A single phenylalanine supplies the only aromatic ring in the site considered here, a patch of loops, strands and helices on a bacterial polyketide cyclase. The binder is a three-helix miniprotein of 63 residues. Every structure and binding outcome below is a computational prediction, not a measurement.

Target sequence: MNSKTLTVSIKASPKKVFEFASKPENMPKWAQAFCKSIKMDGNAWRIETPMGPAKVRFVTDAKNGVLDHYVEVAPGVTVYVPMRVVANGKDSEVIFTLFQLPSMADDKFAEDIHMVEQDLSTLKKCCEG

Starting binder sequence: KKAKVFGMFLYGMHEIFKQQGKAKYTEEEIENMSDEELEELMKEFRKFAEELEERRKREKENQ

Each mutant of the binder is compared with the parent sequence, meaning the best design so far, and replaces it only if it ranks higher.

## Mutant 1: Met13Arg and Glu53Arg

Arginine replaces a hydrophobic residue in helix 1 and an acidic one in helix 3. The starting binder cannot be placed reliably on the target, so neither original residue has assignable contacts. For this mutant, predicted affinity falls relative to the parent sequence. Its placement is also uncertain, which leaves the loss unexplained, and both substitutions are discarded.

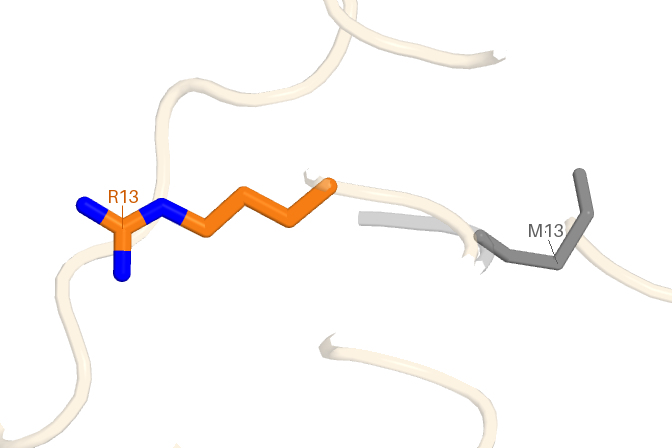
Met13Arg, with the old binder overlaid on the new pose and no target residue near enough to draw; close-ups show old side chains in gray, new ones in orange and target residues in blue. Only one of the repeated predictions is pictured each time, with dashes for its possible hydrogen bonds; the text follows the consensus of the predictions, so the two can differ.

## Mutant 2: Phe6Tyr and Arg46Glu

Phe6Tyr adds a hydroxyl to a ring in the binder's opening loop, while Arg46Glu reverses a charge in helix 3. Modelled recognition of the target is about the same. No dependable binding geometry emerges, so this says little about what either position tolerates. The parent sequence stays.

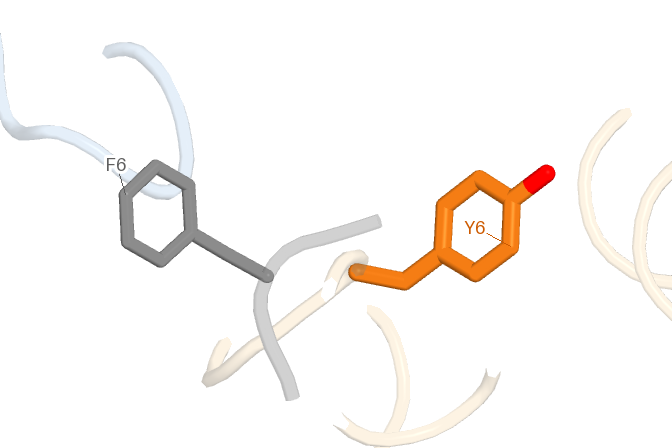
Phe6Tyr, with the old binder overlaid on the new pose and no target residue within drawing range.

## Mutant 3: Glu50Ile

A branched hydrocarbon takes the place of an acidic side chain in helix 3. Our calculations indicate that Glu50Ile is roughly neutral toward complex formation. The binder still lacks a well-defined position on the target, and the substitution is not kept.

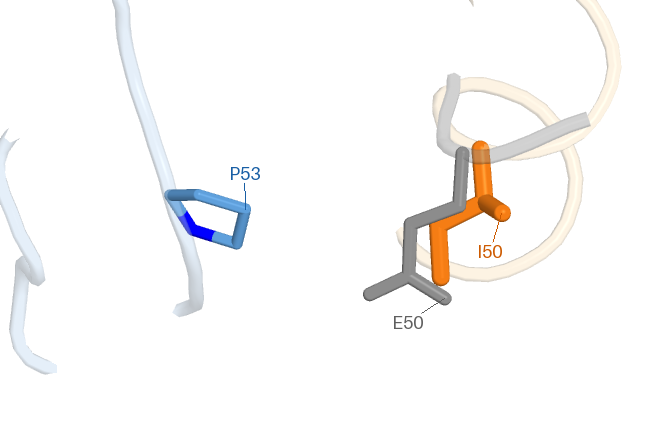
Glu50Ile, shown with target Pro53.

## Mutant 4: Glu15Val and Ile16Arg

These neighbors in helix 1 trade character, one losing a charge and the other gaining one. If we introduce both substitutions, we can expect looser binding. Moving the hydrophobic side chain around the helix might disturb its packing, but there is no trustworthy complex against which to check this. Neither is retained.

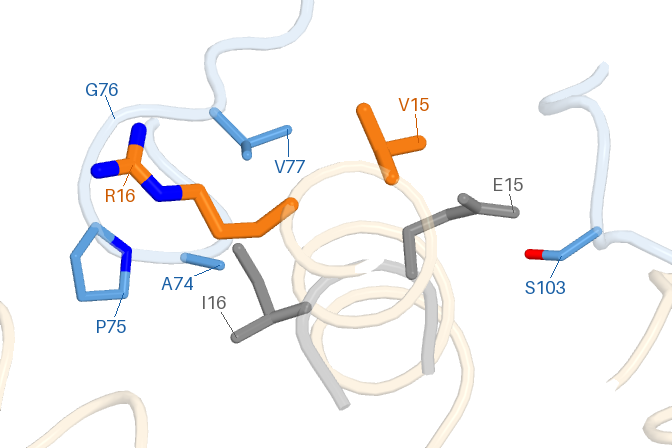
Glu15Val and Ile16Arg, with target Ala74, Pro75, Gly76, Val77 and Ser103.

## Mutant 5: Tyr11Thr and Leu52Lys

Tyr11Thr removes an aromatic ring from helix 1, and Leu52Lys puts a charge at a hydrophobic position in helix 3. In silico, affinity declines relative to the parent sequence, which stands. Lost nonpolar surface is a possible cause, although the binding mode remains unresolved.

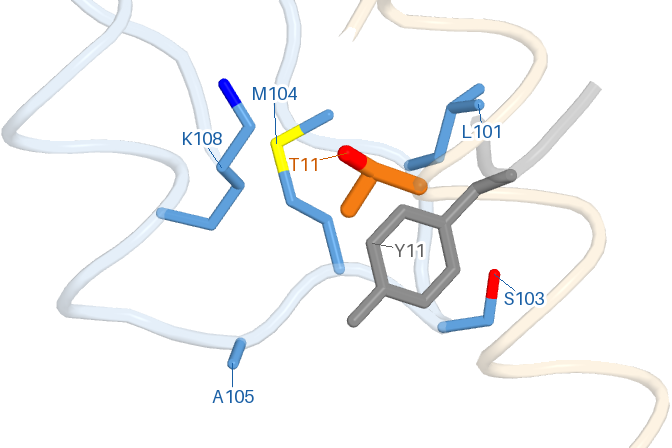
Tyr11Thr, with target Leu101, Ser103, Met104, Ala105 and Lys108.

## Mutant 6: Glu27Asp, Glu53Gln and Arg56Asn

An acidic side chain in helix 2 is shortened, and two charged residues in helix 3 become neutral amides. Computed affinity for the target drops below that of the parent sequence. With neither binder convincingly docked, contacts offer no explanation, and the mutant is set aside.

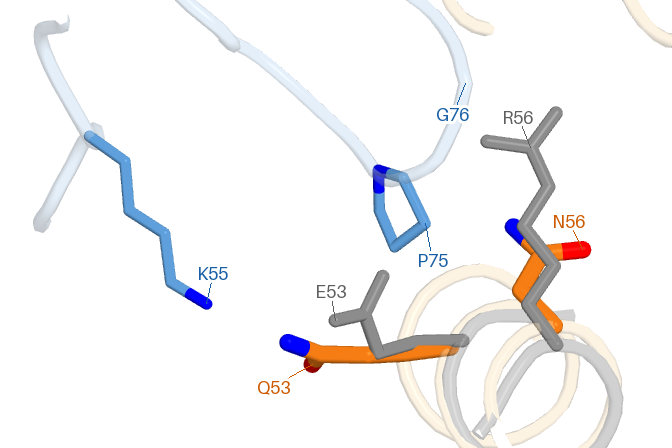
Glu53Gln and Arg56Asn, with target Lys55, Pro75 and Gly76 and the old binder overlaid on the new pose.

## Mutant 7: Phe45Tyr and Ala49Lys

These substitutions lie one turn apart in helix 3, adding a hydroxyl to a ring and replacing a methyl group with a long, amine-tipped chain. In this mutant, predicted recognition of the target is better, and it becomes the parent sequence.

The complex is now defined well enough to inspect. Binder Tyr45 rests against target Met51, while binder Lys49 hydrogen-bonds to the backbone of target Pro53 and lies against target Pro75. Lysine plausibly suits this spot because its methylene groups can cover a proline ring while its amine reaches a carbonyl. This comparison alone cannot divide the credit between the two substitutions.

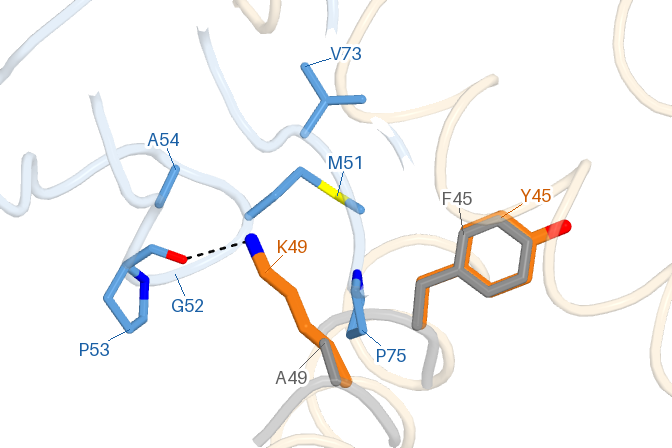
Phe45Tyr and Ala49Lys, with target Met51, Pro53, Val73 and Pro75 among the residues drawn.

## Mutant 8: Leu52Val

Binder Leu52, in helix 3, touches target Pro75, and valine is one carbon smaller. The calculations indicate that Leu52Val favors complex formation, so it is carried forward.

Binder Val52 keeps the proline contact, and the differences appear elsewhere. Binder Val5 meets target Met51, binder Met42 meets target Pro50, and binder Arg46 exchanges a salt bridge with target Glu48 for a hydrogen bond to the backbone of target Pro50. The smaller side chain may let the binder settle more closely against this target loop.

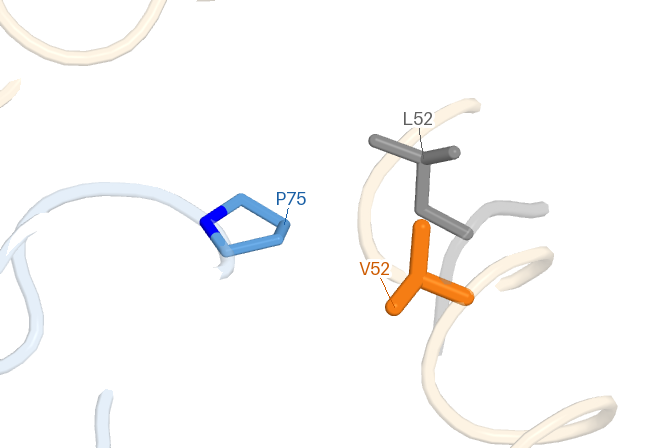
Leu52Val, shown with target Pro75.

## Mutant 9: Lys49Ala

In the parent sequence, binder Lys49 hydrogen-bonds to the backbone of target Met51 and Pro53. If we restore the original alanine, the model shows looser binding.

Alanine only grazes those residues, and its side chain cannot donate a hydrogen bond. Binder Met13 also shifts from target Met51 to target Pro75, and binder Met42 leaves target Pro50. Because binder Tyr45 is unchanged, this reversion isolates a contribution from the lysine, probably through its reach to the target backbone. Lysine stays.

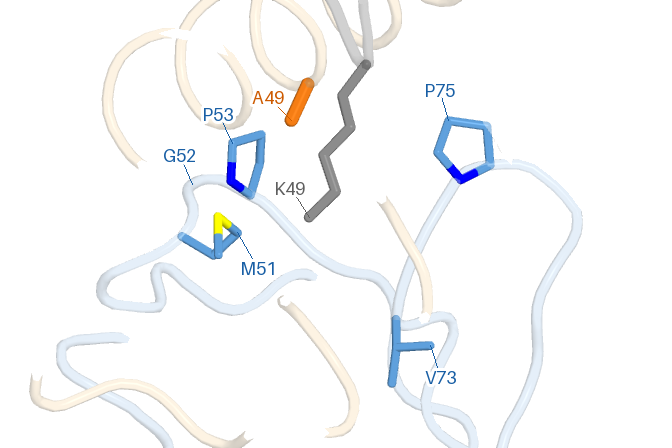
Lys49Ala, with target Met51, Gly52, Pro53, Val73 and Pro75.

## Mutant 10: Glu27Leu, Phe48Leu and Glu50Lys

Binder Glu27, in helix 2, lies against target Ser103. In helix 3, binder Phe48 touches target Pro75, while binder Glu50 has no lasting partner on the target. In silico, affinity improves greatly, and all three substitutions enter the parent sequence.

Binder Leu27 contacts both Ser103 and Met104 of the target, whereas binder Leu48 and Lys50 make no persistent contact. Binder Met8 gains target Val71, and binder Tyr11 moves from target Ser103, Met104 and Lys108 to target Val77 and Leu101. Leucine should suit a neighboring methionine better than glutamate does, but the helix 3 substitutions could contribute indirectly, so the gain belongs to the set.

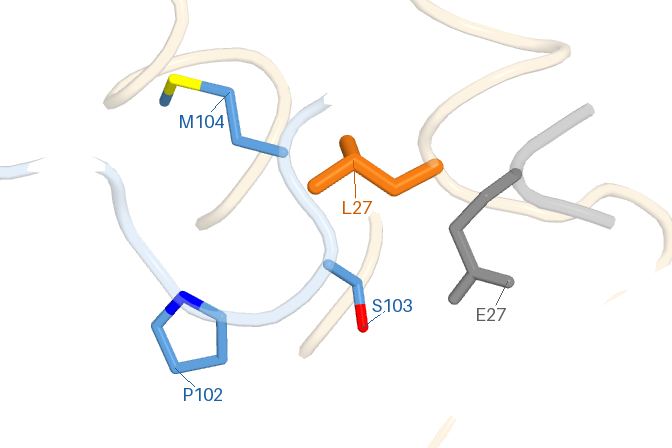
Glu27Leu, with target Pro102, Ser103 and Met104.

## Mutant 11: Phe9Ile and Lys49Val

Binder Phe9, in helix 1, nestles among target Phe34, Thr49, Met51, Val71 and Val73. Binder Lys49 bonds to the backbone of target Pro53 and touches target Pro75. For the double mutant, predicted affinity falls steeply, and the parent sequence is retained.

Of the ring's target partners, isoleucine keeps only Met51 and Val73. Valine still touches target Pro75 but loses the hydrogen bond. An underfilled hydrophobic pocket and a missing polar anchor probably both matter, in unknown proportions.

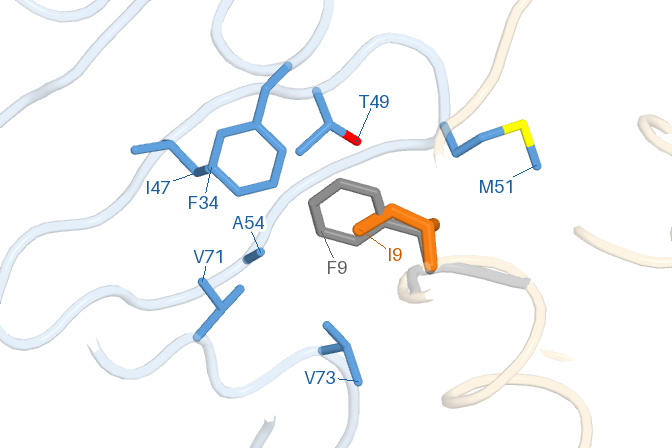
Phe9Ile, with target residues including Phe34, Thr49, Met51, Val71 and Val73.

## Mutant 12: Lys4Met, Leu27Lys and Tyr45Ile

Binder Lys4, in the opening loop, contacts target Met115, and binder Leu27 contacts target Ser103 and Met104. Binder Tyr45 now only brushes target Val73, Ala74 and Pro75. Modelled recognition is poorer in this mutant, which is not kept.

Binder Met4 preserves the contact with target Met115, but binder Ile45 has no consistent target partner. Binder Lys27 gives up leucine's packing for a hydrogen bond to the backbone of target Pro102, and binder Phe9 loses target Val71 and Val73. The new contacts, including some gained elsewhere, apparently fail to repay the lost packing.

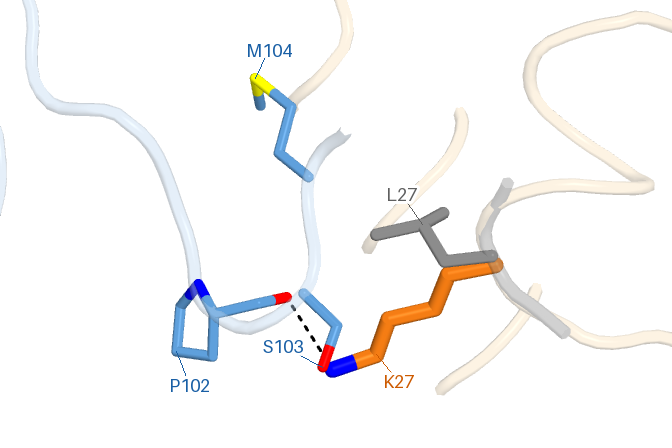
Leu27Lys, with target Pro102, Ser103 and Met104.

## Mutant 13: Gly7Leu and Met8Phe

Both substitutions add bulk at the start of helix 1, where the backbone of binder Gly7 hydrogen-bonds to target Asp112 and binder Met8 lies across target Val71, Val73 and Val79. Our calculations indicate that the pair strongly disfavors complex formation, so it is rejected.

Binder Leu7 keeps the hydrogen bond and adds target Met104 and Lys108, while binder Phe8 meets target Phe34, Val73 and Leu98. However, the backbone of binder Val5 loses its bond to target Lys108, and binder Glu28 and Glu31 lose target Ala105 and Met104, respectively. The larger side chains may wedge neighboring parts of the interface apart.

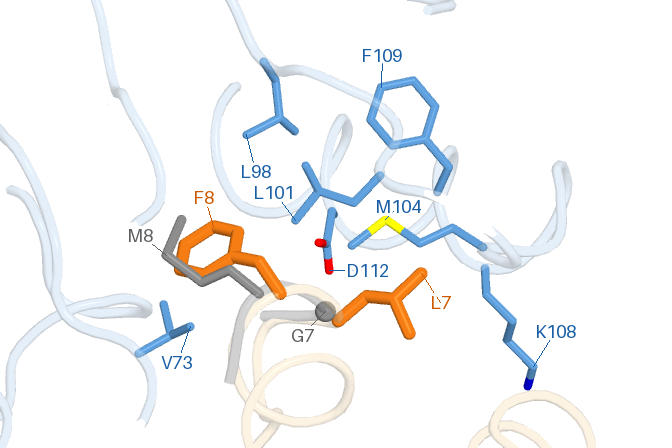
Gly7Leu and Met8Phe, with target residues including Val73, Leu98, Met104, Lys108 and Asp112.

## Mutant 14: Phe9Ile, Tyr11Leu and Val52Tyr

Binder Phe9 occupies the pocket beside target Phe34, binder Tyr11 contacts target Val77, Leu101 and Pro102, and binder Val52 touches target Pro75. If we make all three substitutions, we can expect much looser binding.

The mutant has no reliable placement, so its contacts cannot be read. Removing two rings from helix 1 may weaken packing, and tyrosine may crowd a position where valine outranks leucine. The parent sequence stands.

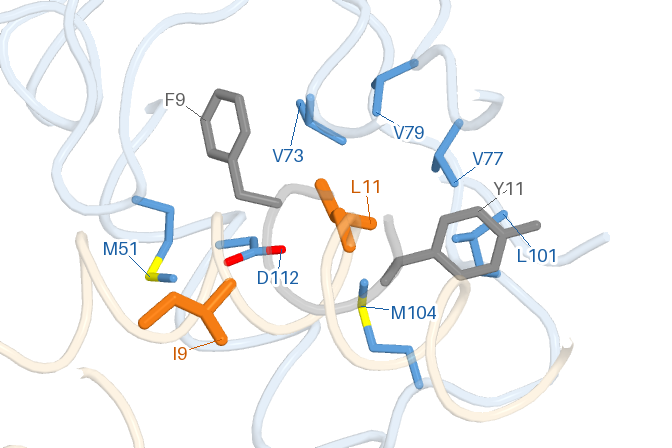
Phe9Ile and Tyr11Leu, with target residues including Met51, Val73, Val77 and Leu101.

## Mutant 15: Val5Glu, Phe9Leu and Glu53Ile

Binder Val5 touches target Pro50 and Met51 and bonds through its backbone to target Lys108. Binder Phe9 sits in its pocket, and binder Glu53 rests on target Pro75. In silico, this mutant's affinity declines, and the parent sequence is unchanged.

Binder Glu5 and Ile53 keep their predecessors' contacts. Binder Leu9 retains target Phe34, Thr49 and Met51 but misses target Val71 and Val73, and binder Lys4 loses target Met115. Incomplete filling of the pocket is again plausible, though a charge beside nonpolar residues could also be costly.

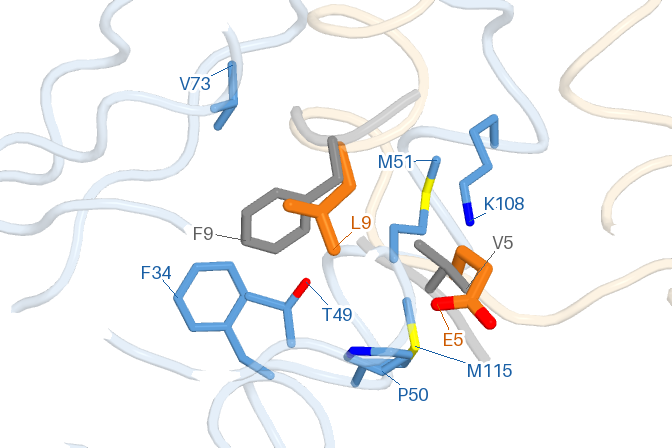
Val5Glu and Phe9Leu, with target residues including Phe34, Pro50, Met51, Val73 and Lys108.

## Mutant 16: Gly12Lys, Leu27Tyr and Glu53Val

Binder Gly12, in helix 1, makes glancing contact with target Val73, Ala74 and Val77. Binder Leu27 lies on target Ser103 and Met104, and binder Glu53 on target Pro75. For this mutant, predicted affinity falls far below that of the parent sequence, and it is discarded.

No credible binding geometry remains. A glycine so near the target probably leaves little room for lysine, but the other substitutions may share responsibility.

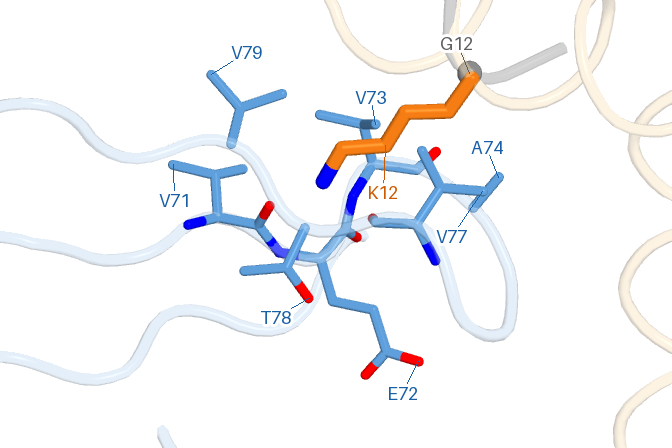
Gly12Lys, with the mutant overlaid on the parent's pose and target residues including Val73, Ala74 and Val77.

## What the target asks of a binder

The best design is mutant 10, which ranks far above the start and has a confidently predicted interface. It carries Glu27Leu, Phe45Tyr, Phe48Leu, Ala49Lys, Glu50Lys and Leu52Val.

Final binder sequence: KKAKVFGMFLYGMHEIFKQQGKAKYTLEEIENMSDEELEELMKEYRKLKKEVEERRKREKENQ

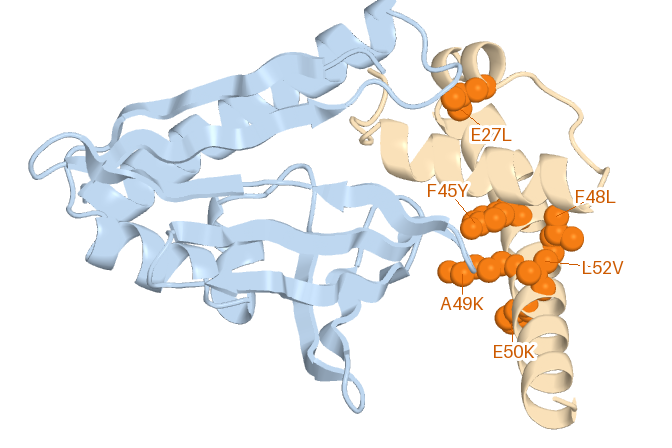
The final complex, with the target in pale blue, the binder in pale orange and side chains that differ from the start as orange spheres.

The predictions favor a largely hydrophobic interface centered on the binder's opening loop and helix 1. Aromatic rings at binder positions 6 and 9 both meet target Phe34, a flexible methionine at 8 covers the target's strand valines, and tyrosine at 11 reaches target Val77 and Leu101. Backbone hydrogen bonds from binder positions 5 and 7 fasten this segment to target Lys108 and Asp112.

Around that center, the models favor lysine at binder position 49, to reach the target backbone, and a compact valine at 52, against target Pro75. Single substitutions support both choices. Leucine at binder position 27, beside target Met104, also appears suitable, although it is never tested alone.

The predictions argue against removing the hydrogen-bond donor at binder position 49. On the less direct evidence of combined substitutions, they also disfavor aliphatic replacements for binder Phe9, a charge at position 27, and added bulk at binder Gly7, Met8 or Gly12, where helix 1 runs close to the target.